Editing a nanobody against the toxin RelE

The target is the addiction module toxin RelE from the Parcubacteria group.

Target sequence: MSFQLFYTQQSRKDLAGFDKKQVIQILNKLEFFINQRSPLKYAKPLTGPLKGLFRFRIGDFRAIFHKNTNNKITILTILTIKQRKDLY

Starting nanobody, numbered sequentially along the chain: EVQLVESGGGLVQPGGSLRLSCAASGFTFSDHMMSWVRQAPGKGLEWVSYIYRDGSITNYADSVKGRFTISRDNSKNTLYLQMNSLRAEDTASYYCARTSIERESYDVWGQGTLVTVSS

Folding the sequences together gives this model.
Amino acid sequence: MSFQLFYTQQSRKDLAGFDKKQVIQILNKLEFFINQRSPLKYAKPLTGPLKGLFRFRIGDFRAIFHKNTNNKITILTILTIKQRKDLY
Amino acid sequence: EVQLVESGGGLVQPGGSLRLSCAASGFTFSDHMMSWVRQAPGKGLEWVSYIYRDGSITNYADSVKGRFTISRDNSKNTLYLQMNSLRAEDTASYYCARTSIERESYDVWGQGTLVTVSS
Repeated sequence: MSFQLFYTQQSRKDLAGFDKKQVIQILNKLEFFINQRSPLKYAKPLTGPLKGLFRFRIGDFRAIFHKNTNNKITILTILTIKQRKDLY
Repeated sequence: EVQLVESGGGLVQPGGSLRLSCAASGFTFSDHMMSWVRQAPGKGLEWVSYIYRDGSITNYADSVKGRFTISRDNSKNTLYLQMNSLRAEDTASYYCARTSIERESYDVWGQGTLVTVSS
């Protein structure tokens, strides 16, 4: 099973709002997750209004994503990336 | 002012079809994820479906999967729910809701439109 990352326009806008060290941290950790034997072990499935979506935690950051599997390829589409402090 | 107004509900026979519409105003519709939520008489709220801002990602409750289709037309600021093969258990008030991914919640609601599936 092959895993690939796709970033929505919103998630790219979110990344543009973080400093360069934070962006590198986020991108490196997401790449680390998808290169694992079972990437979804690192994700939390969401409930309620976002049922069927998932979340990675990267230090103080959370990446909300959609999972779609097609022909042995699983695409993880990053919908938004938020920092815990931005919830206040 | 932010508003969501549903329409298209009514009385329909089992096996029939209806198309619900939700007109959005007062905000940039294309920036927001949208959902349909329903409430059967005397019951709690049941999530039906959601659609991502550009229409590229959809999801459905198991109870409606294969029968209902959510869609949106961002040029008309309108959300749709095509309901096919309707059953008595689909009888409910159907609400359009604006969904915040960031807050993991619904932050704007319409007033609902009643769908009754009865012989």

Every structure here is predicted, and every verdict on binding is computed from those structures rather than measured.

1. Met33→Trp. The nanobody's Met33, in CDR1, rests against target Leu50. The edit is predicted to be harmful. Tryptophan also reaches target Leu53 and Leu79 and hydrogen-bonds to Thr80, but the binder's Glu104 loses touch with Leu50. The bulky ring may displace its neighbours, so extra contacts need not mean a better fit.

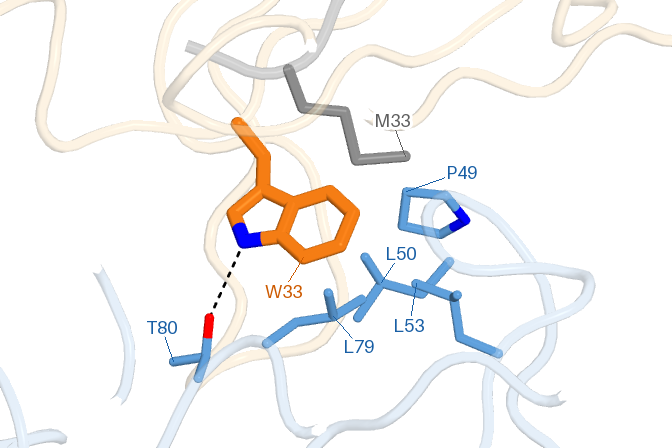
Met33→Trp near target Leu50, Leu53, Leu79 and Thr80, with the old side chain gray, the new one orange and target residues blue. Dashes in these pictures mark polar contacts in a single prediction; the text follows the consensus of the predictions, so the two can differ.

2. Tyr106→Ala. This CDR3 tyrosine lies against target Pro49. Predicted affinity falls. Alanine only grazes the proline, and the binder's Ile101 comes away from target Leu50. Aromatic rings stack well on proline, and a methyl group is probably too small a substitute.

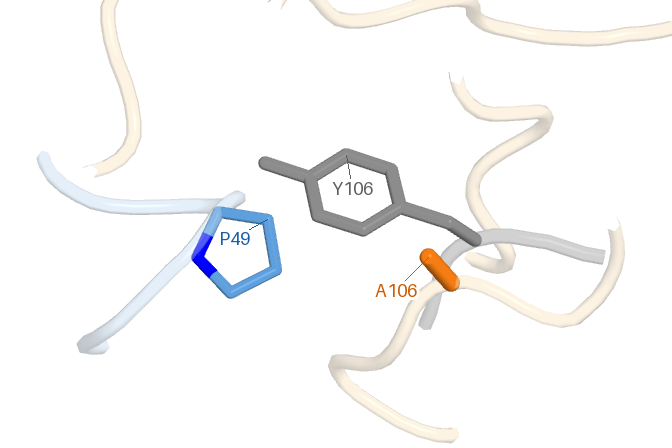
Tyr106→Ala beside target Pro49.

3. Ile57→Met + Asn59→Pro + Glu104→Gln. In CDR2, Ile57 touches target His66 and Leu79, and Asn59 hydrogen-bonds to the backbone of target Lys51. In CDR3, Glu104 touches target Leu50 and forms a salt bridge with Arg55. The combination is predicted to diminish binding. Methionine adds a contact with target Thr77, but proline cannot donate the hydrogen bond and neutral glutamine gives up the salt bridge. Either loss could contribute.

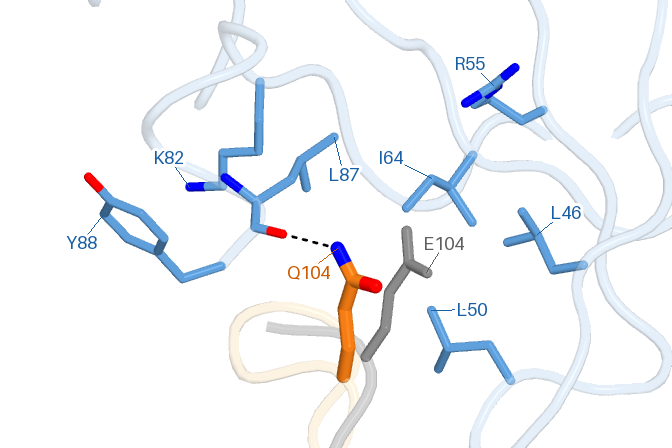
Glu104→Gln near target Leu50, Arg55, Ile64 and Lys82.

4. Tyr52→Met + Glu104→Arg. Tyr52, in CDR2, sits against target Thr8 and Leu79, while Glu104 pairs with target Arg55. Predicted affinity falls sharply. Methionine keeps only Leu79, and arginine keeps Leu50 but has no salt bridge. A positive charge near the target's own basic residues is a plausible cause, though the edits are not separated.

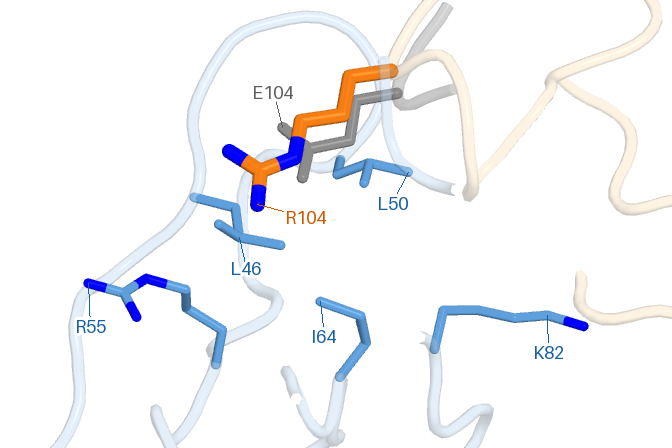
Glu104→Arg near target Leu50, Arg55 and Lys82.

5. Tyr52→Leu. The tyrosine that spans target Thr8 and Leu79 now changes alone. This is predicted to be harmful. Leucine holds Leu79 but not Thr8, and the binder's Ile57 slips off Leu79. The longer aromatic side chain seems necessary to cover both residues.

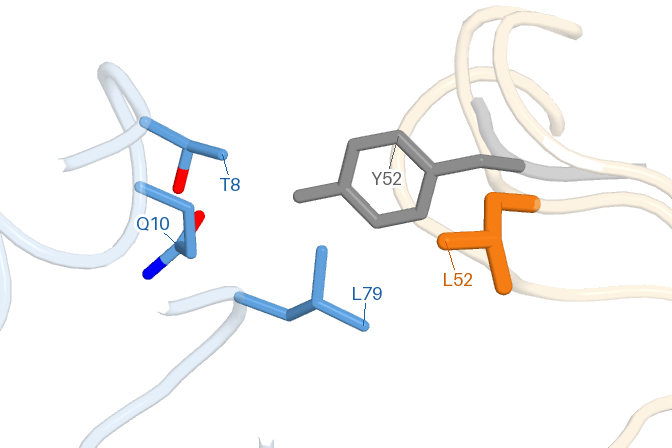
Tyr52→Leu near target Thr8, Gln10 and Leu79.

6. Tyr106→His. The residue replaced is again the tyrosine on target Pro49. The edit is predicted to diminish binding. Histidine still touches the proline, and new hydrogen bonds appear elsewhere, so the contacts do not explain the result. A smaller, more polar ring may simply cover proline less well.

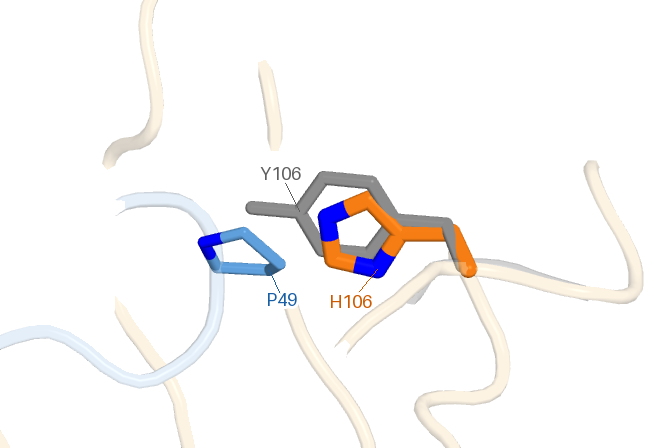
Tyr106→His beside target Pro49.

7. Glu102→Gln. Glu102, in CDR3, only brushes target Lys82. Predicted affinity rises, and this candidate becomes the best design so far. Gln102 hydrogen-bonds to target Thr80 and, through its backbone, to Lys82, while the binder's Glu104 gains contact with target Ile64. The old charge had no salt-bridge partner, and an amide that can both donate and accept hydrogen bonds probably suits the spot better.

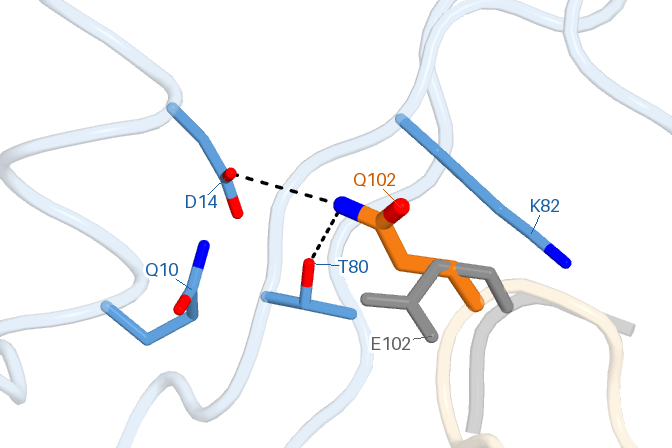
Glu102→Gln near target Thr80 and Lys82.

8. Ile57→Thr + Glu104→Pro. Ile57 contacts target His66 and Leu79. Glu104 now lies against target Leu50 and Ile64, with its salt bridge to Lys82. The pair is predicted to be very harmful. The complex cannot be modelled with confidence, so no new contacts can be read. Threonine offers less nonpolar surface, and proline removes a charge and constrains the backbone; either could be responsible.

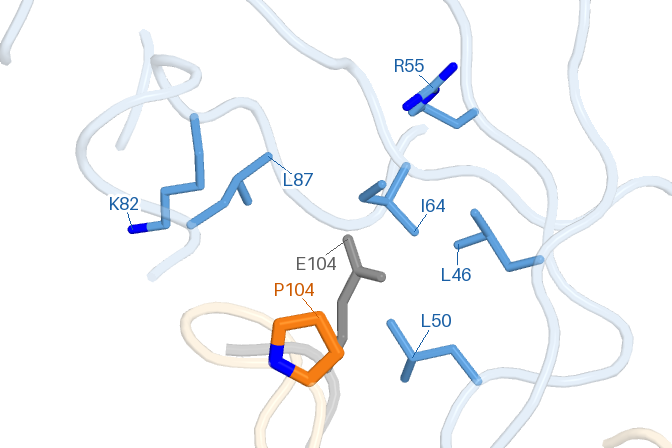
Glu104→Pro near target Leu50, Arg55, Ile64 and Lys82.

9. Ile57→Leu. The isoleucine touches target His66 and Leu79. Predicted affinity falls with its isomer. Leucine retains only His66, and the binder's Glu104 loses target Ile64. Since the two side chains are similar in size and hydrophobicity, shape is the likely difference.

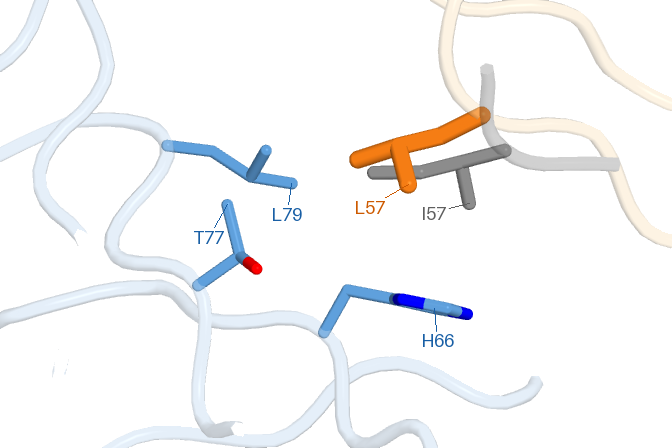
Ile57→Leu near target His66, Thr77 and Leu79.

10. Thr99→Lys + Glu104→Tyr. Thr99, in CDR3, skims target Pro49 and Leu50, and Glu104 is paired with target Lys82. The candidate is predicted to diminish binding greatly, and its placement on the target becomes uncertain. Both edits add bulk and make the loop more positive, which may be a poor match for this basic surface.

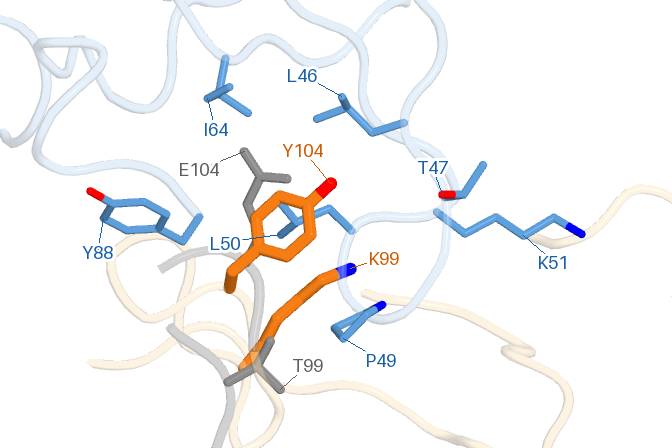
Thr99→Lys + Glu104→Tyr near target Pro49, Leu50, Lys51 and Ile64.

11. Tyr50→Trp + Arg53→Gln. In CDR2, Tyr50 contacts target Leu50, Lys51 and Leu53 and hydrogen-bonds to the Lys51 backbone. The binder's Arg53 is at the fringe of target Gln9 and Gln10. Together the edits are predicted to be helpful, and both carry forward. Trp50 keeps the hydrogen bond and the Leu53 contact, while Gln53 only grazes Gln10. The binder's Tyr52 gains hydrogen bonds to target Thr8 and the Leu79 backbone. CDR2 may be seated better, though neither edit can be credited alone.

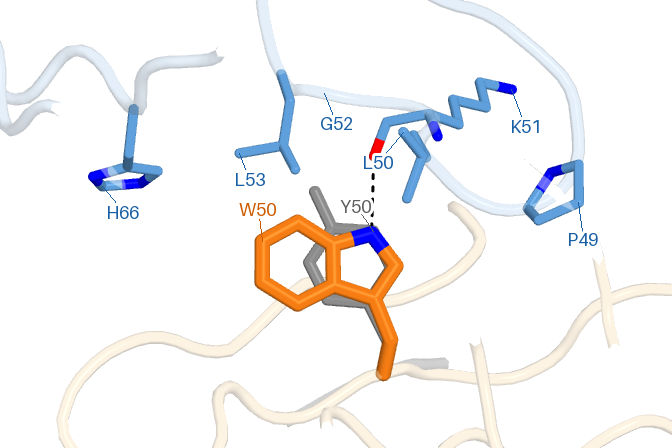
Tyr50→Trp near target Leu50, Lys51, Gly52 and Leu53.

12. His32→Tyr. This CDR1 histidine has no lasting contact with the target. The edit is predicted to be harmless but brings no gain, so the best design so far keeps histidine. Tyrosine does not engage the target either, which probably explains the indifference.

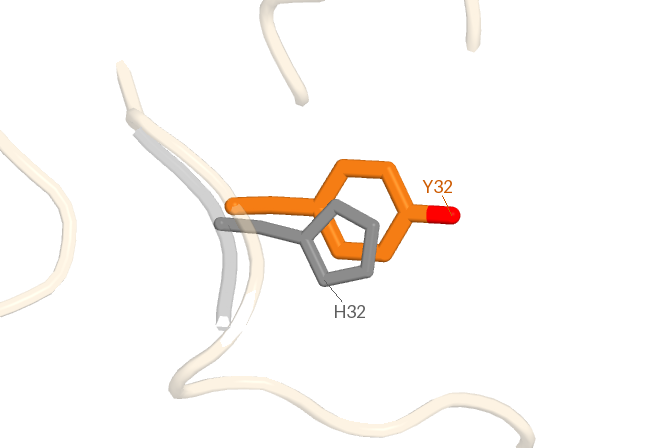
His32→Tyr, with no target residue near enough to draw.

13. Ser56→Gly + Ile101→Phe + Arg103→Glu. Ser56 in CDR2 and Arg103 in CDR3 make no stable target contacts, whereas Ile101 nestles among target Leu50, Ile64 and Thr80. The trio is predicted to boost binding and gives the new best design so far. Phe101 also reaches target Leu79, Glu103 sits at the edge of target Lys85, and Gly56 stays clear. Target Arg62 gains a hydrogen bond to the binder's Gln102 backbone and a salt bridge with Glu104. Fuller hydrophobic packing and a more negative CDR3 could both contribute.

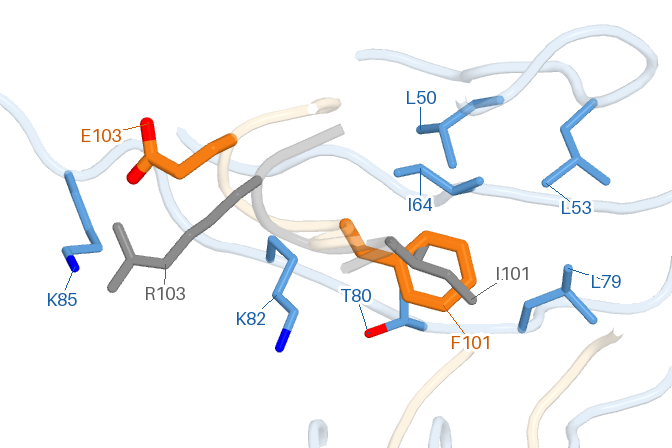
Ile101→Phe + Arg103→Glu near target Leu50, Ile64, Leu79, Thr80 and Lys85.

14. Asn59→Arg + Phe101→Leu. Asn59 hydrogen-bonds to the target's Lys51 backbone, and Phe101 covers target Leu50, Ile64, Leu79 and Thr80. Predicted affinity falls. Arginine leans on target Gly52 without the hydrogen bond, and leucine lets go of Ile64 and Leu79. The CDR3 polar contacts also move from target Arg62 to Lys82. The lost bond, the thinner packing or both may account for the decline.

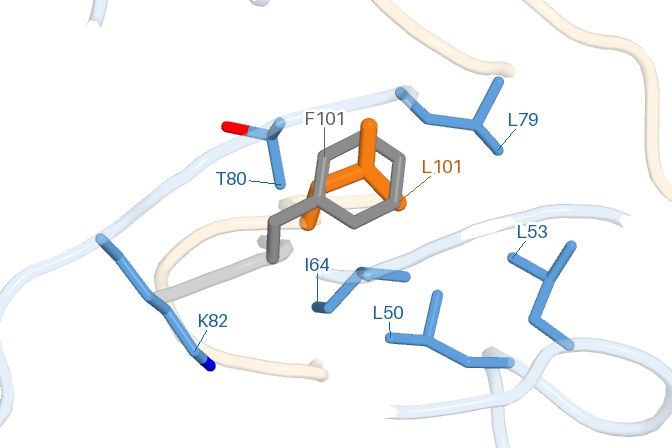
Phe101→Leu near target Leu50, Ile64, Leu79 and Thr80.

15. Phe101→Tyr. Here the phenylalanine on target Leu50, Ile64, Leu79 and Thr80 changes alone. The edit is predicted to be harmful. Tyrosine loses Leu79, and the binder's Gln53 loses a hydrogen bond that it makes to target Gln10 in the best design so far. The added hydroxyl probably fits poorly in this largely nonpolar patch.

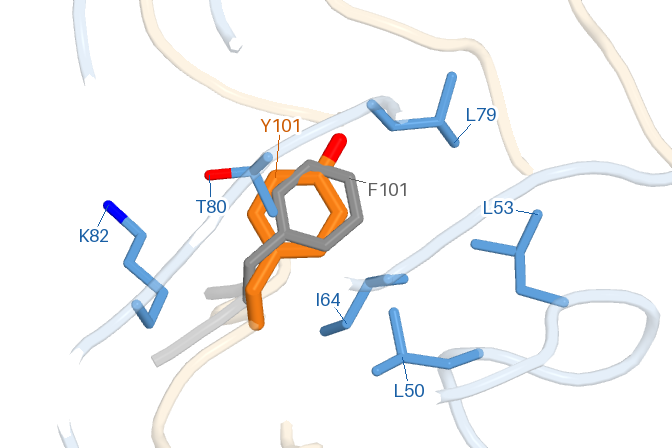
Phe101→Tyr near target Leu50, Ile64, Leu79 and Thr80.

16. Asn59→Gln + Tyr106→Phe. Asn59 bonds to the backbone of target Lys51, and Tyr106 rests on target Pro49. These conservative edits are predicted to diminish binding. Phenylalanine stays on the proline, but glutamine only skims target Lys51 and Gly52. The longer amide may be unable to line up the hydrogen bond, although the missing tyrosine hydroxyl could also matter.

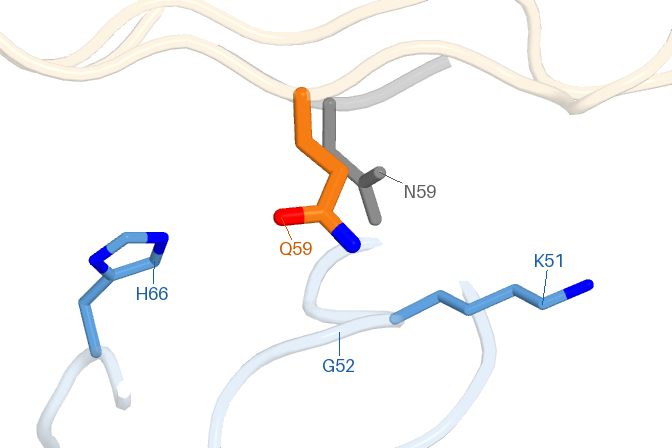
Asn59→Gln near target Lys51, Gly52 and His66.

17. Ser105→Tyr. Ser105, in CDR3, makes slight contact with target Pro49. Predicted affinity is essentially unchanged, and serine stays. The new ring does settle against Pro49, but the binder's Tyr106 already covers that residue, perhaps leaving little to gain.

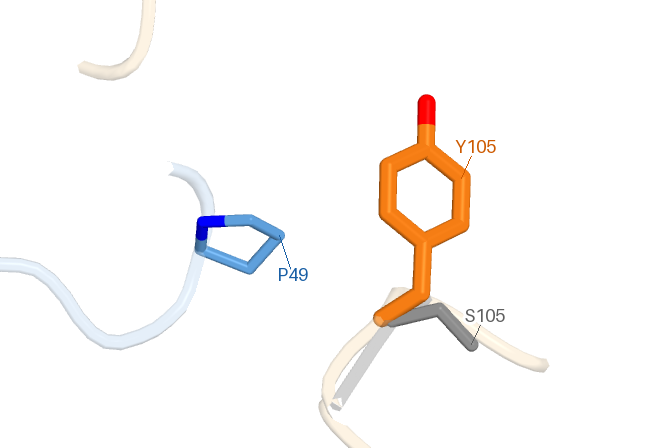
Ser105→Tyr beside target Pro49.

18. Tyr52→Thr + Gln102→Phe. Tyr52 touches and hydrogen-bonds to target Thr8 and Leu79. Gln102 lies along target Lys82 and Lys85, with hydrogen bonds to Arg62 and the Gln83 backbone. The pair is predicted to be harmful and is dropped. Threonine keeps only its packing against Leu79, phenylalanine shifts to target Arg84, and the binder's Glu104 loses its salt bridge with Arg62. Both edits give up hydrogen bonds, which likely contributes.

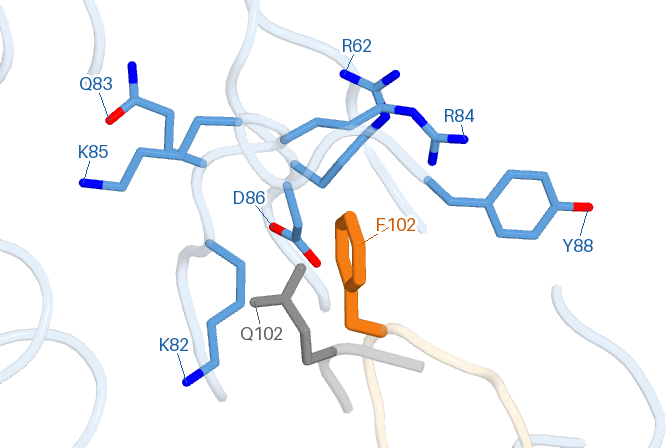
Gln102→Phe near target Arg62, Lys82, Gln83, Arg84 and Lys85.

The best design overall is candidate 13, carrying Tyr50→Trp + Arg53→Gln + Ser56→Gly + Ile101→Phe + Glu102→Gln + Arg103→Glu. Its interface is modelled with confidence, and its predicted affinity is far above that of the starting nanobody.

Final sequence: EVQLVESGGGLVQPGGSLRLSCAASGFTFSDHMMSWVRQAPGKGLEWVSWIYQDGGITNYADSVKGRFTISRDNSKNTLYLQMNSLRAEDTASYYCARTSFQEESYDVWGQGTLVTVSS

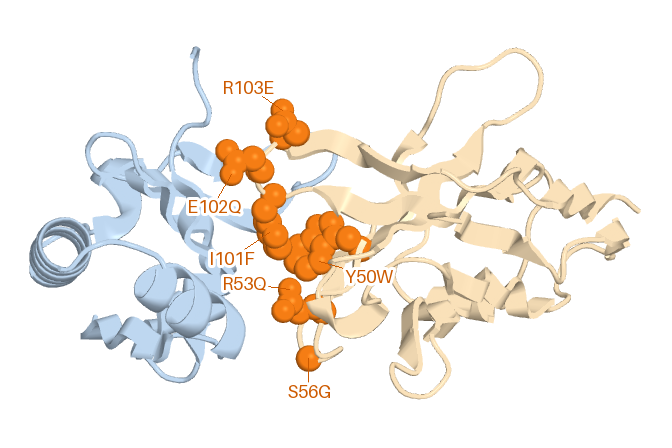
The final complex, with the target pale blue, the binder pale orange and the side chains that differ from the start as orange spheres.

The predictions favor a binder that covers the target's largely nonpolar patch of Leu50, Ile64, Leu79 and Thr80 with a hydrophobic side chain at position 101, where phenylalanine does better than tyrosine. Around it they favor the binder's Met33 on Leu50, Ile57 on His66 and Tyr106 on Pro49. In CDR2, they favor Trp50 and Asn59 hydrogen-bonding to the target's Lys51 backbone, Tyr52 spanning Thr8 and Leu79, and Gln53 meeting Gln10. Facing the target's basic residues, they favor a neutral amide at 102 and glutamate at 104, which pairs with Arg55 and Arg62.

The predictions argue against tryptophan at 33, leucine at 57 and smaller side chains at 52 or 106. Every candidate that replaces Asn59 or Glu104 also has lower predicted affinity, though always with other edits present. Tyrosine at 32 or 105 offers no predicted benefit.